The target is PTS sugar transporter subunit IIA from Bacillota, possibly a single domain of it.

Target sequence: MPKEAINEDEDEELVFNENNENFVSPAKGKIVALENVPDETFSKKMLGDGFAIDIIDGKIVSPISGKLETVFSSGHAFGIKGTNGEVLIHVGIDTVALNGDGFDVAVKQGDMVKQGDVLVNVDLKRIHELGKSTLTMVLFPDGKKVNILDINKDVKIGQRICVE

Starting minibinder: MEEEEFEGLTRSEVLEELKEAVEEEAEERGMENAYSMVFFAVVDMFKAEIRELGAESPEDLERIARRLREKIEGYFEEFKEKRRRR

Nothing here has been tested at the bench: all structures and all effects on binding are a model's predictions.

## Mutant 1: S12L and L15I

The thing to know about S12L with L15I is that the pair is predicted to strengthen the interaction with the target. Both sit in the binder's first helix. Ser12 has no consistent contact, whereas Leu12 lies against the target's Lys44 and Met46. At position 15, isoleucine keeps leucine's contact with Met46. The added nonpolar surface at position 12 is a plausible source of the gain, but neither mutation is tested alone. Both are carried forward in the parent, the best design so far.

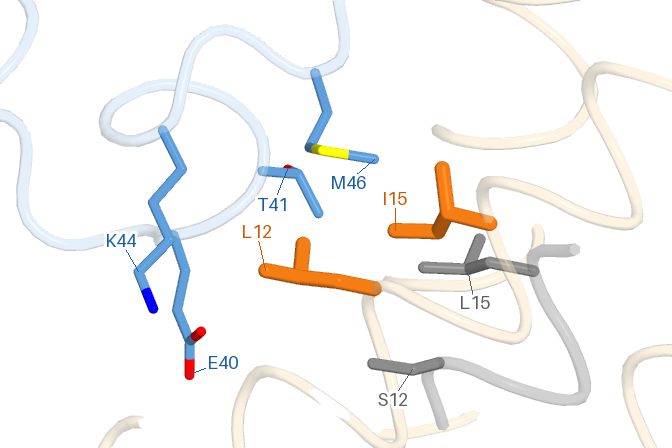
S12L and L15I near the target's Glu40, Thr41, Lys44 and Met46, with old side chains in gray, new ones in orange and target residues in blue. Throughout, dashed lines are the polar contacts of just the one model drawn; the text goes by what most predictions agree on, which may be fewer bonds.

## Mutant 2: E27R

Carrying E27R, the binder is expected to attach to the target about as firmly as the parent. Neither Glu27 nor Arg27, in helix 1, makes lasting contact with the target, so the reversed charge probably has little to act on. The parent keeps Glu27.

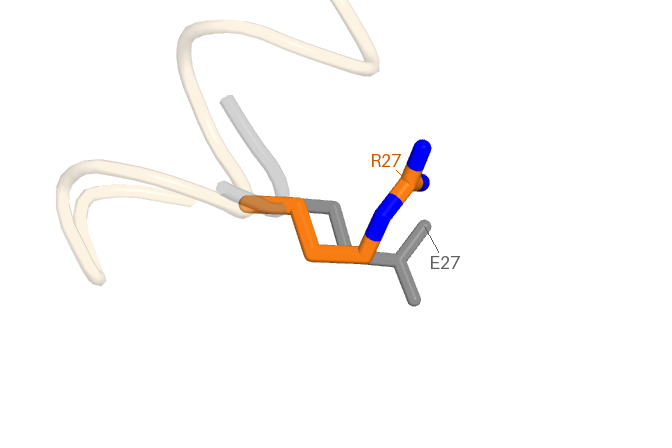
E27R, with no target residue close enough to draw.

## Mutant 3: K82S

In this model, K82S appears to leave the binder no better or worse at binding. Lys82 in helix 3 rests against the target's Gln109, which the shorter serine only grazes. The binder's Leu12 and Lys47 also lose some packing. The Gln109 contact seems to contribute little, and Lys82 stays.

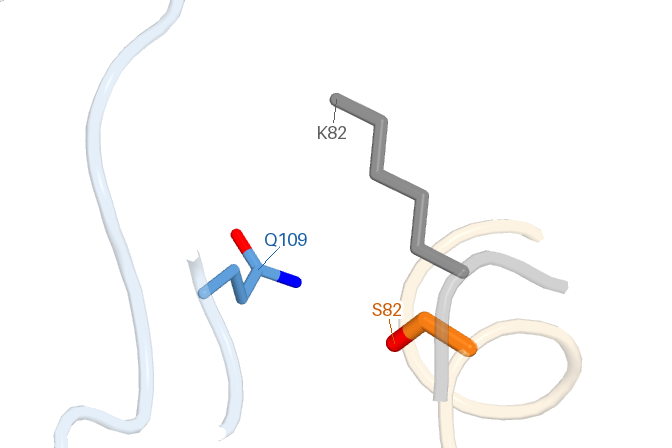
K82S beside the target's Gln109.

## Mutant 4: R51K

Given R51K, the mutant is expected to roughly equal the parent in binding. Arg51 in helix 2 lies against the target's Asp94 and forms a salt bridge with it, and lysine does both as well. Either long, positive side chain apparently serves here. Arg51 is retained.

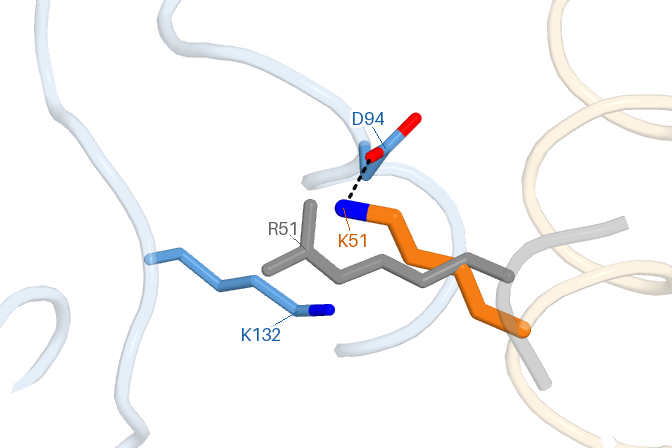
R51K with the target's Asp94 and Lys132.

## Mutant 5: K47Y

Compared with the parent, K47Y is computed to be strongly negative for binding. Lys47 in helix 2 forms salt bridges with the target's Asp39 and Asp94 and lies along Thr41. With tyrosine, the model cannot place the binder reliably, so there are no new contacts to read. A bulky, neutral ring is likely a poor substitute for a flexible positive side chain between acidic residues. The mutation is dropped.

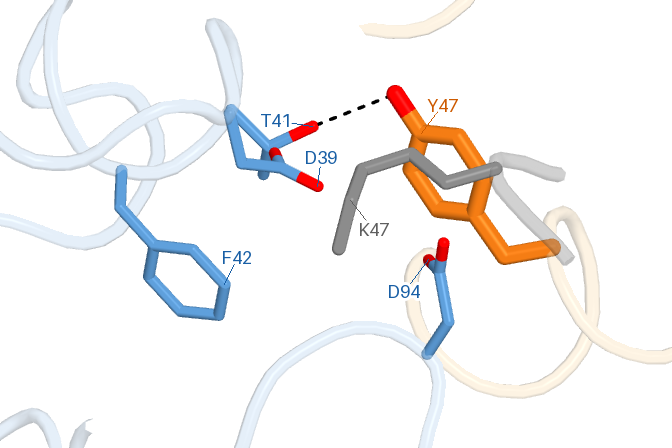
K47Y among the target's Asp39, Thr41, Phe42 and Asp94.

## Mutant 6: E4M

The thing to know about E4M is that it leaves the predicted interaction essentially alone. Position 4 is in a loop near the binder's N-terminus, where neither glutamate nor methionine engages the target. The parent is unchanged.

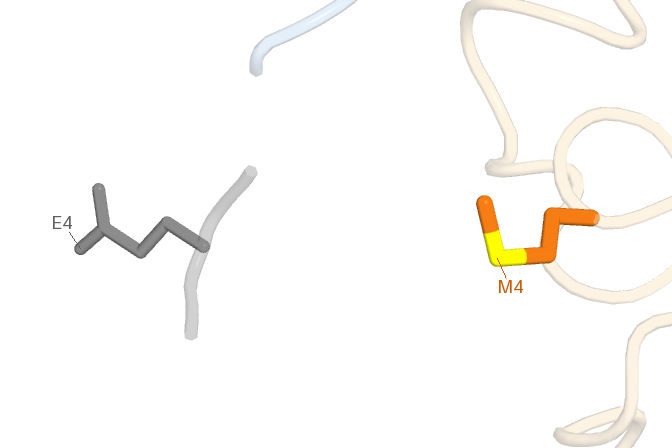
E4M, with the old binder laid onto the new pose and no target residue near enough to show.

## Mutant 7: F40M

Carrying F40M, the binder is predicted to attach more firmly. Phe40 in helix 2 sits against a hydrophobic patch formed by the target's Leu47, Phe72 and Leu88. Met40 keeps Phe72 and Leu88 and touches His90 in place of Leu47, while the binder's Lys47 loses its packing against Asp39. This exchange does not clearly explain the gain, though flexible methionine may fit the site more easily than a rigid ring. F40M joins the parent.

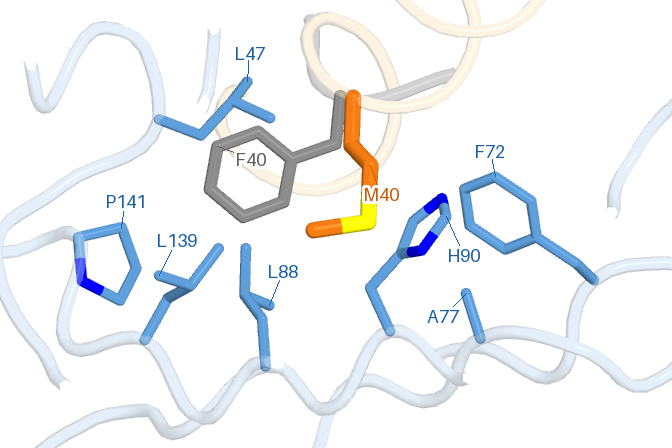
F40M with target residues including Leu47, Phe72, Leu88 and His90.

## Mutant 8: I15K and E16D

In this model, I15K with E16D appears to leave the binder far worse at binding. The new contacts in helix 1 look attractive: Lys15 still touches the target's Met46, and adds salt bridges to Asp39 and Glu40 and a hydrogen bond to Thr41. Asp16, like Glu16, only brushes Met46. Elsewhere, the binder's Lys19 and Tyr35 reach Met46, while its Asp44 loses packing against His90.

These contacts do not account for the drop. Partly burying a charge at position 15 may be costly, and aspartate favors helices less than glutamate does, but the effects cannot be separated. Neither mutation is kept.

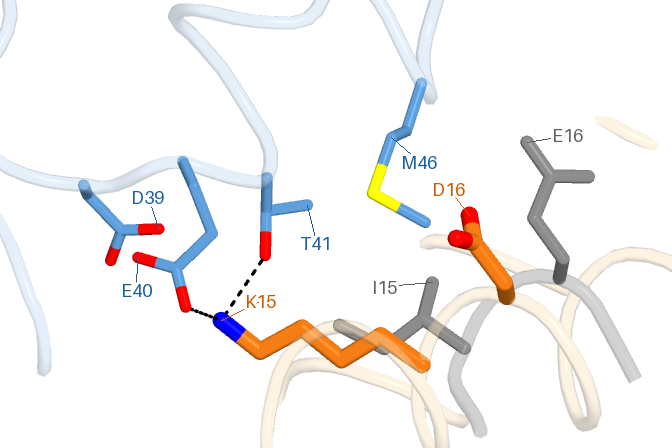
I15K and E16D near the target's Asp39, Glu40, Thr41 and Met46.

## Mutant 9: M37Y and R86Q

Given M37Y and R86Q, the mutant is expected to bind about as well as the parent. Met37 in helix 2 lies over the target's Thr70, Phe72, Phe78, Gly79 and Leu88. Tyr37 gives up the phenylalanines, but touches Glu69 and hydrogen-bonds to Glu86. The binder's Ala41 also loses Phe72. At the C-terminus, Gln86 removes a positive charge from beside the target's Lys67. Gains and losses may cancel, and neither mutation is carried forward.

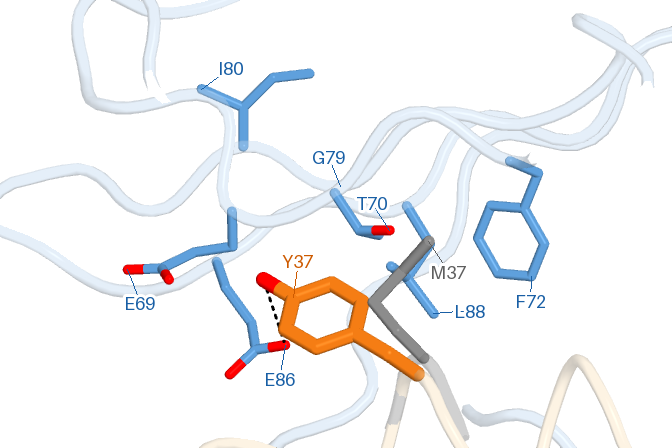
M37Y with target residues including Glu69, Thr70, Phe72, Glu86 and Leu88.

## Mutant 10: R86Q

Set against the parent, R86Q alone is computed to be flat for binding. Arg86 is close to the like charge of the target's Lys67, while Gln86 makes no persistent contact. Any repulsion at this chain end seems minor, which suggests that M37Y is also roughly neutral. Arg86 remains.

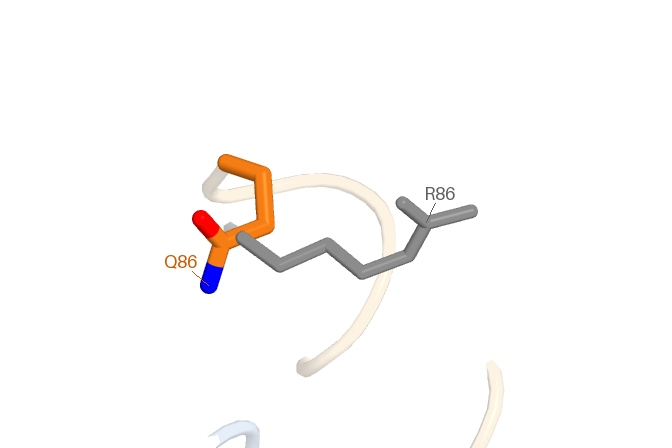
R86Q, with the old binder laid onto the new pose and no target residue within drawing range.

## Mutant 11: M40Y and K47W

The thing to know about M40Y with K47W is that the pair is predicted to weaken the interaction greatly. In the parent, Met40 contacts the target's Phe72, Leu88 and His90, while Lys47 forms a salt bridge with Asp39 and a hydrogen bond with Thr41. The mutant has no dependable bound structure. Losing the lysine could be enough, as in K47Y, so the effect of Tyr40 is unknown. Both are discarded.

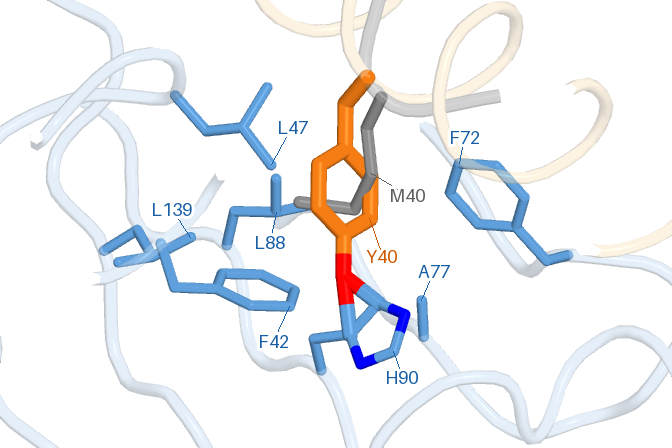
M40Y with target residues including Leu47, Phe72, Leu88 and His90.

## Mutant 12: E16P and K47I

Carrying E16P and K47I, the binder is expected to attach much less firmly. Again the model finds no trustworthy placement. Isoleucine cannot reproduce the polar bonds from Lys47 to the target's Asp39 and Thr41. Glu16 hardly contacts the target, but proline lacks a backbone NH and may disrupt helix 1. Either could be responsible, and the parent stands.

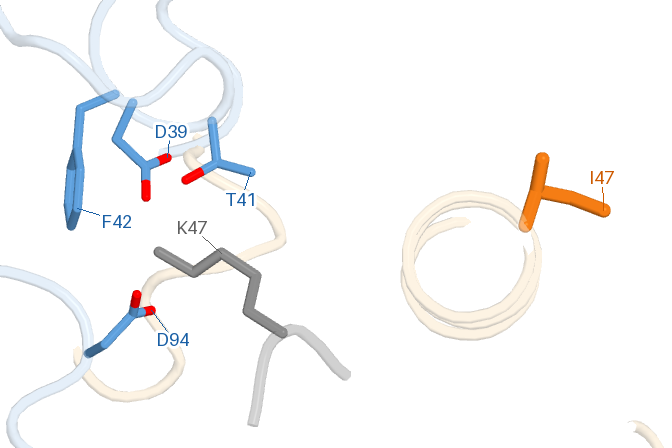
K47I near the target's Asp39, Thr41, Phe42 and Asp94, with the mutant laid onto the earlier design's pose.

## Mutant 13: A48L

In this model, A48L appears to leave the binder better at binding. Ala48 in helix 2 only just reaches the target's Val96, whereas leucine settles against both Val96 and Ala97, probably covering nonpolar surface that alanine leaves open. Other contacts shift too: the binder's Asn33 gains a backbone hydrogen bond to Lys81, Ala41 meets Val71, and Asp44 touches Phe72 as Met40 loses it. A48L is carried forward.

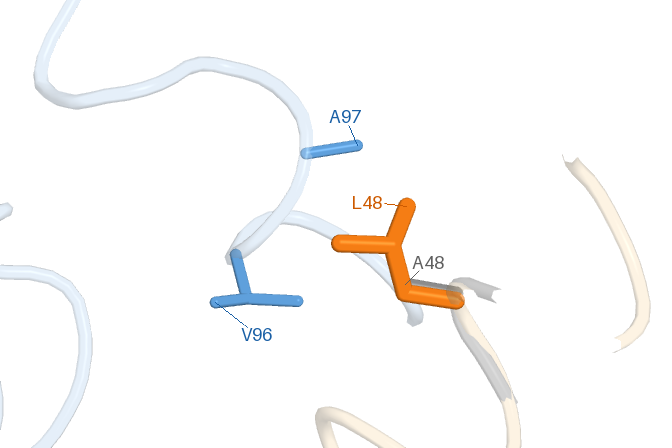
A48L beside the target's Val96 and Ala97.

## Mutant 14: K19I and N33D

Given K19I and N33D, the mutant is expected to fall far short of the parent in binding. Ile19 in helix 1 gains a contact with the target's Met46 that lysine lacks. In helix 2, Asp33 loses the backbone hydrogen bond to Lys81 and sits at the edge of contact with the target's Glu86, a like charge. The binder's Ala41 loses Val71, and Asp44 and Met45 lose Phe72, although Met40 regains it. Helix 2 may be seated less well. Neither mutation is retained.

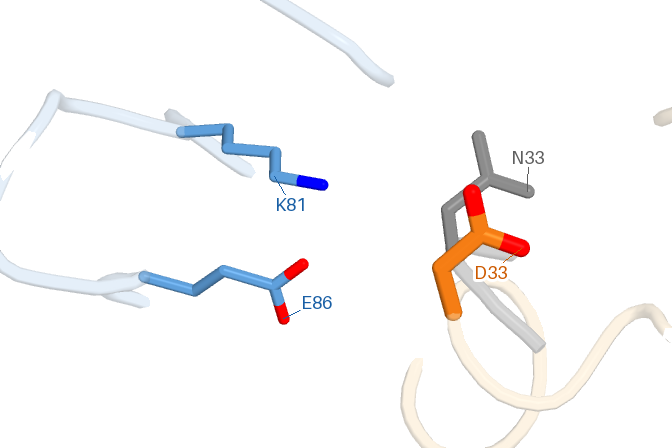
N33D near the target's Lys81 and Glu86.

## Mutant 15: E52Q

Relative to the parent, E52Q is computed to be neutral for binding. Although it is in helix 2, position 52 has no stable target contact as either glutamate or glutamine, so its charge seems unimportant. Glu52 stays.

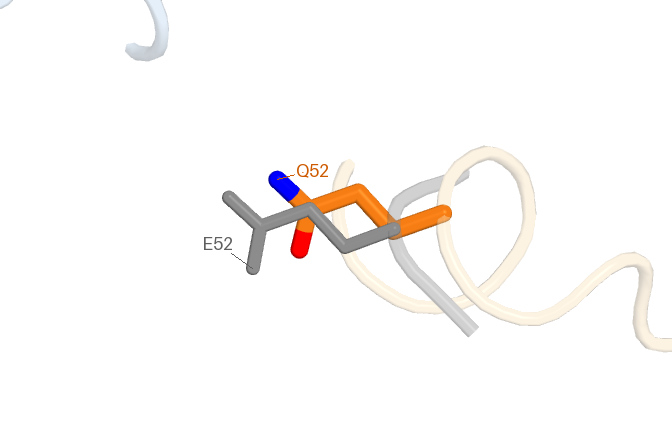
E52Q, with no target residue near enough to be drawn.

## Mutant 16: N33D

The thing to know about N33D alone is that it is predicted to weaken the interaction. The backbone hydrogen bond to the target's Lys81 disappears again, as do the contacts of the binder's Ala41 with Val71 and of Asp44 and Met45 with Phe72. A negative charge near Glu86 may shift the helix. The loss is smaller than in mutant 14, suggesting that K19I adds a cost there despite its new contact. The parent keeps Asn33.

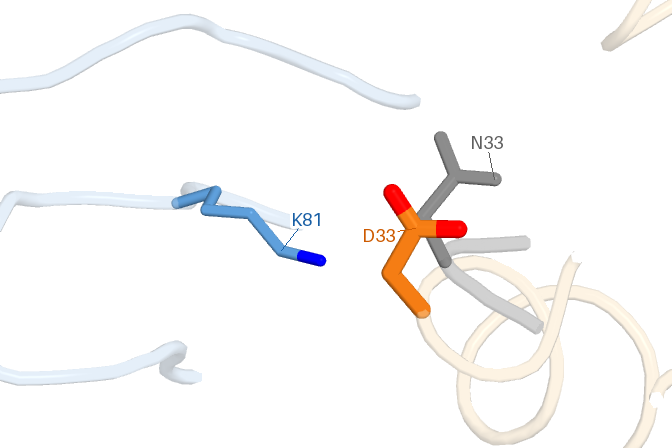
N33D beside the target's Lys81.

## The final design

The best design is mutant 13, which carries S12L, L15I, F40M and A48L. It is predicted to bind far better than the starting design, and its interface is modelled with confidence.

Final sequence: MEEEEFEGLTRLEVIEELKEAVEEEAEERGMENAYSMVFMAVVDMFKLEIRELGAESPEDLERIARRLREKIEGYFEEFKEKRRRR

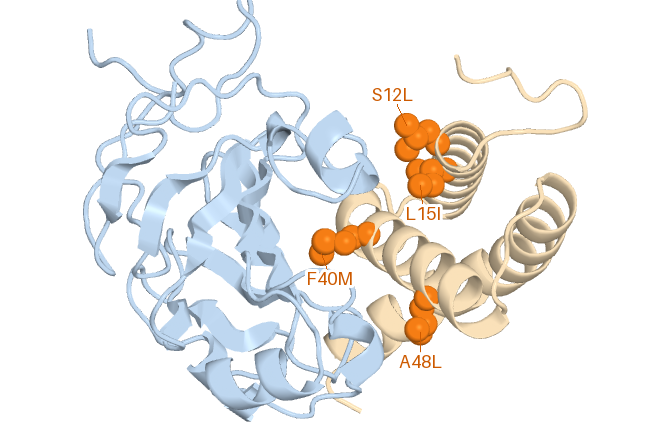
The whole final complex, with the target in pale blue, the binder in pale orange and side chains that differ from the start as orange spheres.

## What the target wants

Helix 2 carries most of the interface. The predictions favor nonpolar side chains along it: methionine over phenylalanine at position 40, near the target's Leu88 and His90, and leucine over alanine at 48, against Val96 and Ala97. Position 37 seems to accept methionine or tyrosine. In helix 1, Leu12 and Ile15 are favored as a pair, beside the target's Lys44 and Met46.

The target's Asp39 and Asp94 appear to call for positive partners. The predictions favor keeping the binder's Lys47, since every mutant lacking it fares far worse, while position 51 takes arginine or lysine. The binder's Asp44 hydrogen-bonds to His76 and His90, but is never mutated, so its importance is untested.

The predictions argue against replacing Lys47 with an aromatic or hydrophobic residue, against aspartate at 33, and against I15K with E16D. Extra contacts alone do not ensure a better predicted binder, and the mutations tried at positions 4, 27, 52, 82 and 86 make little difference.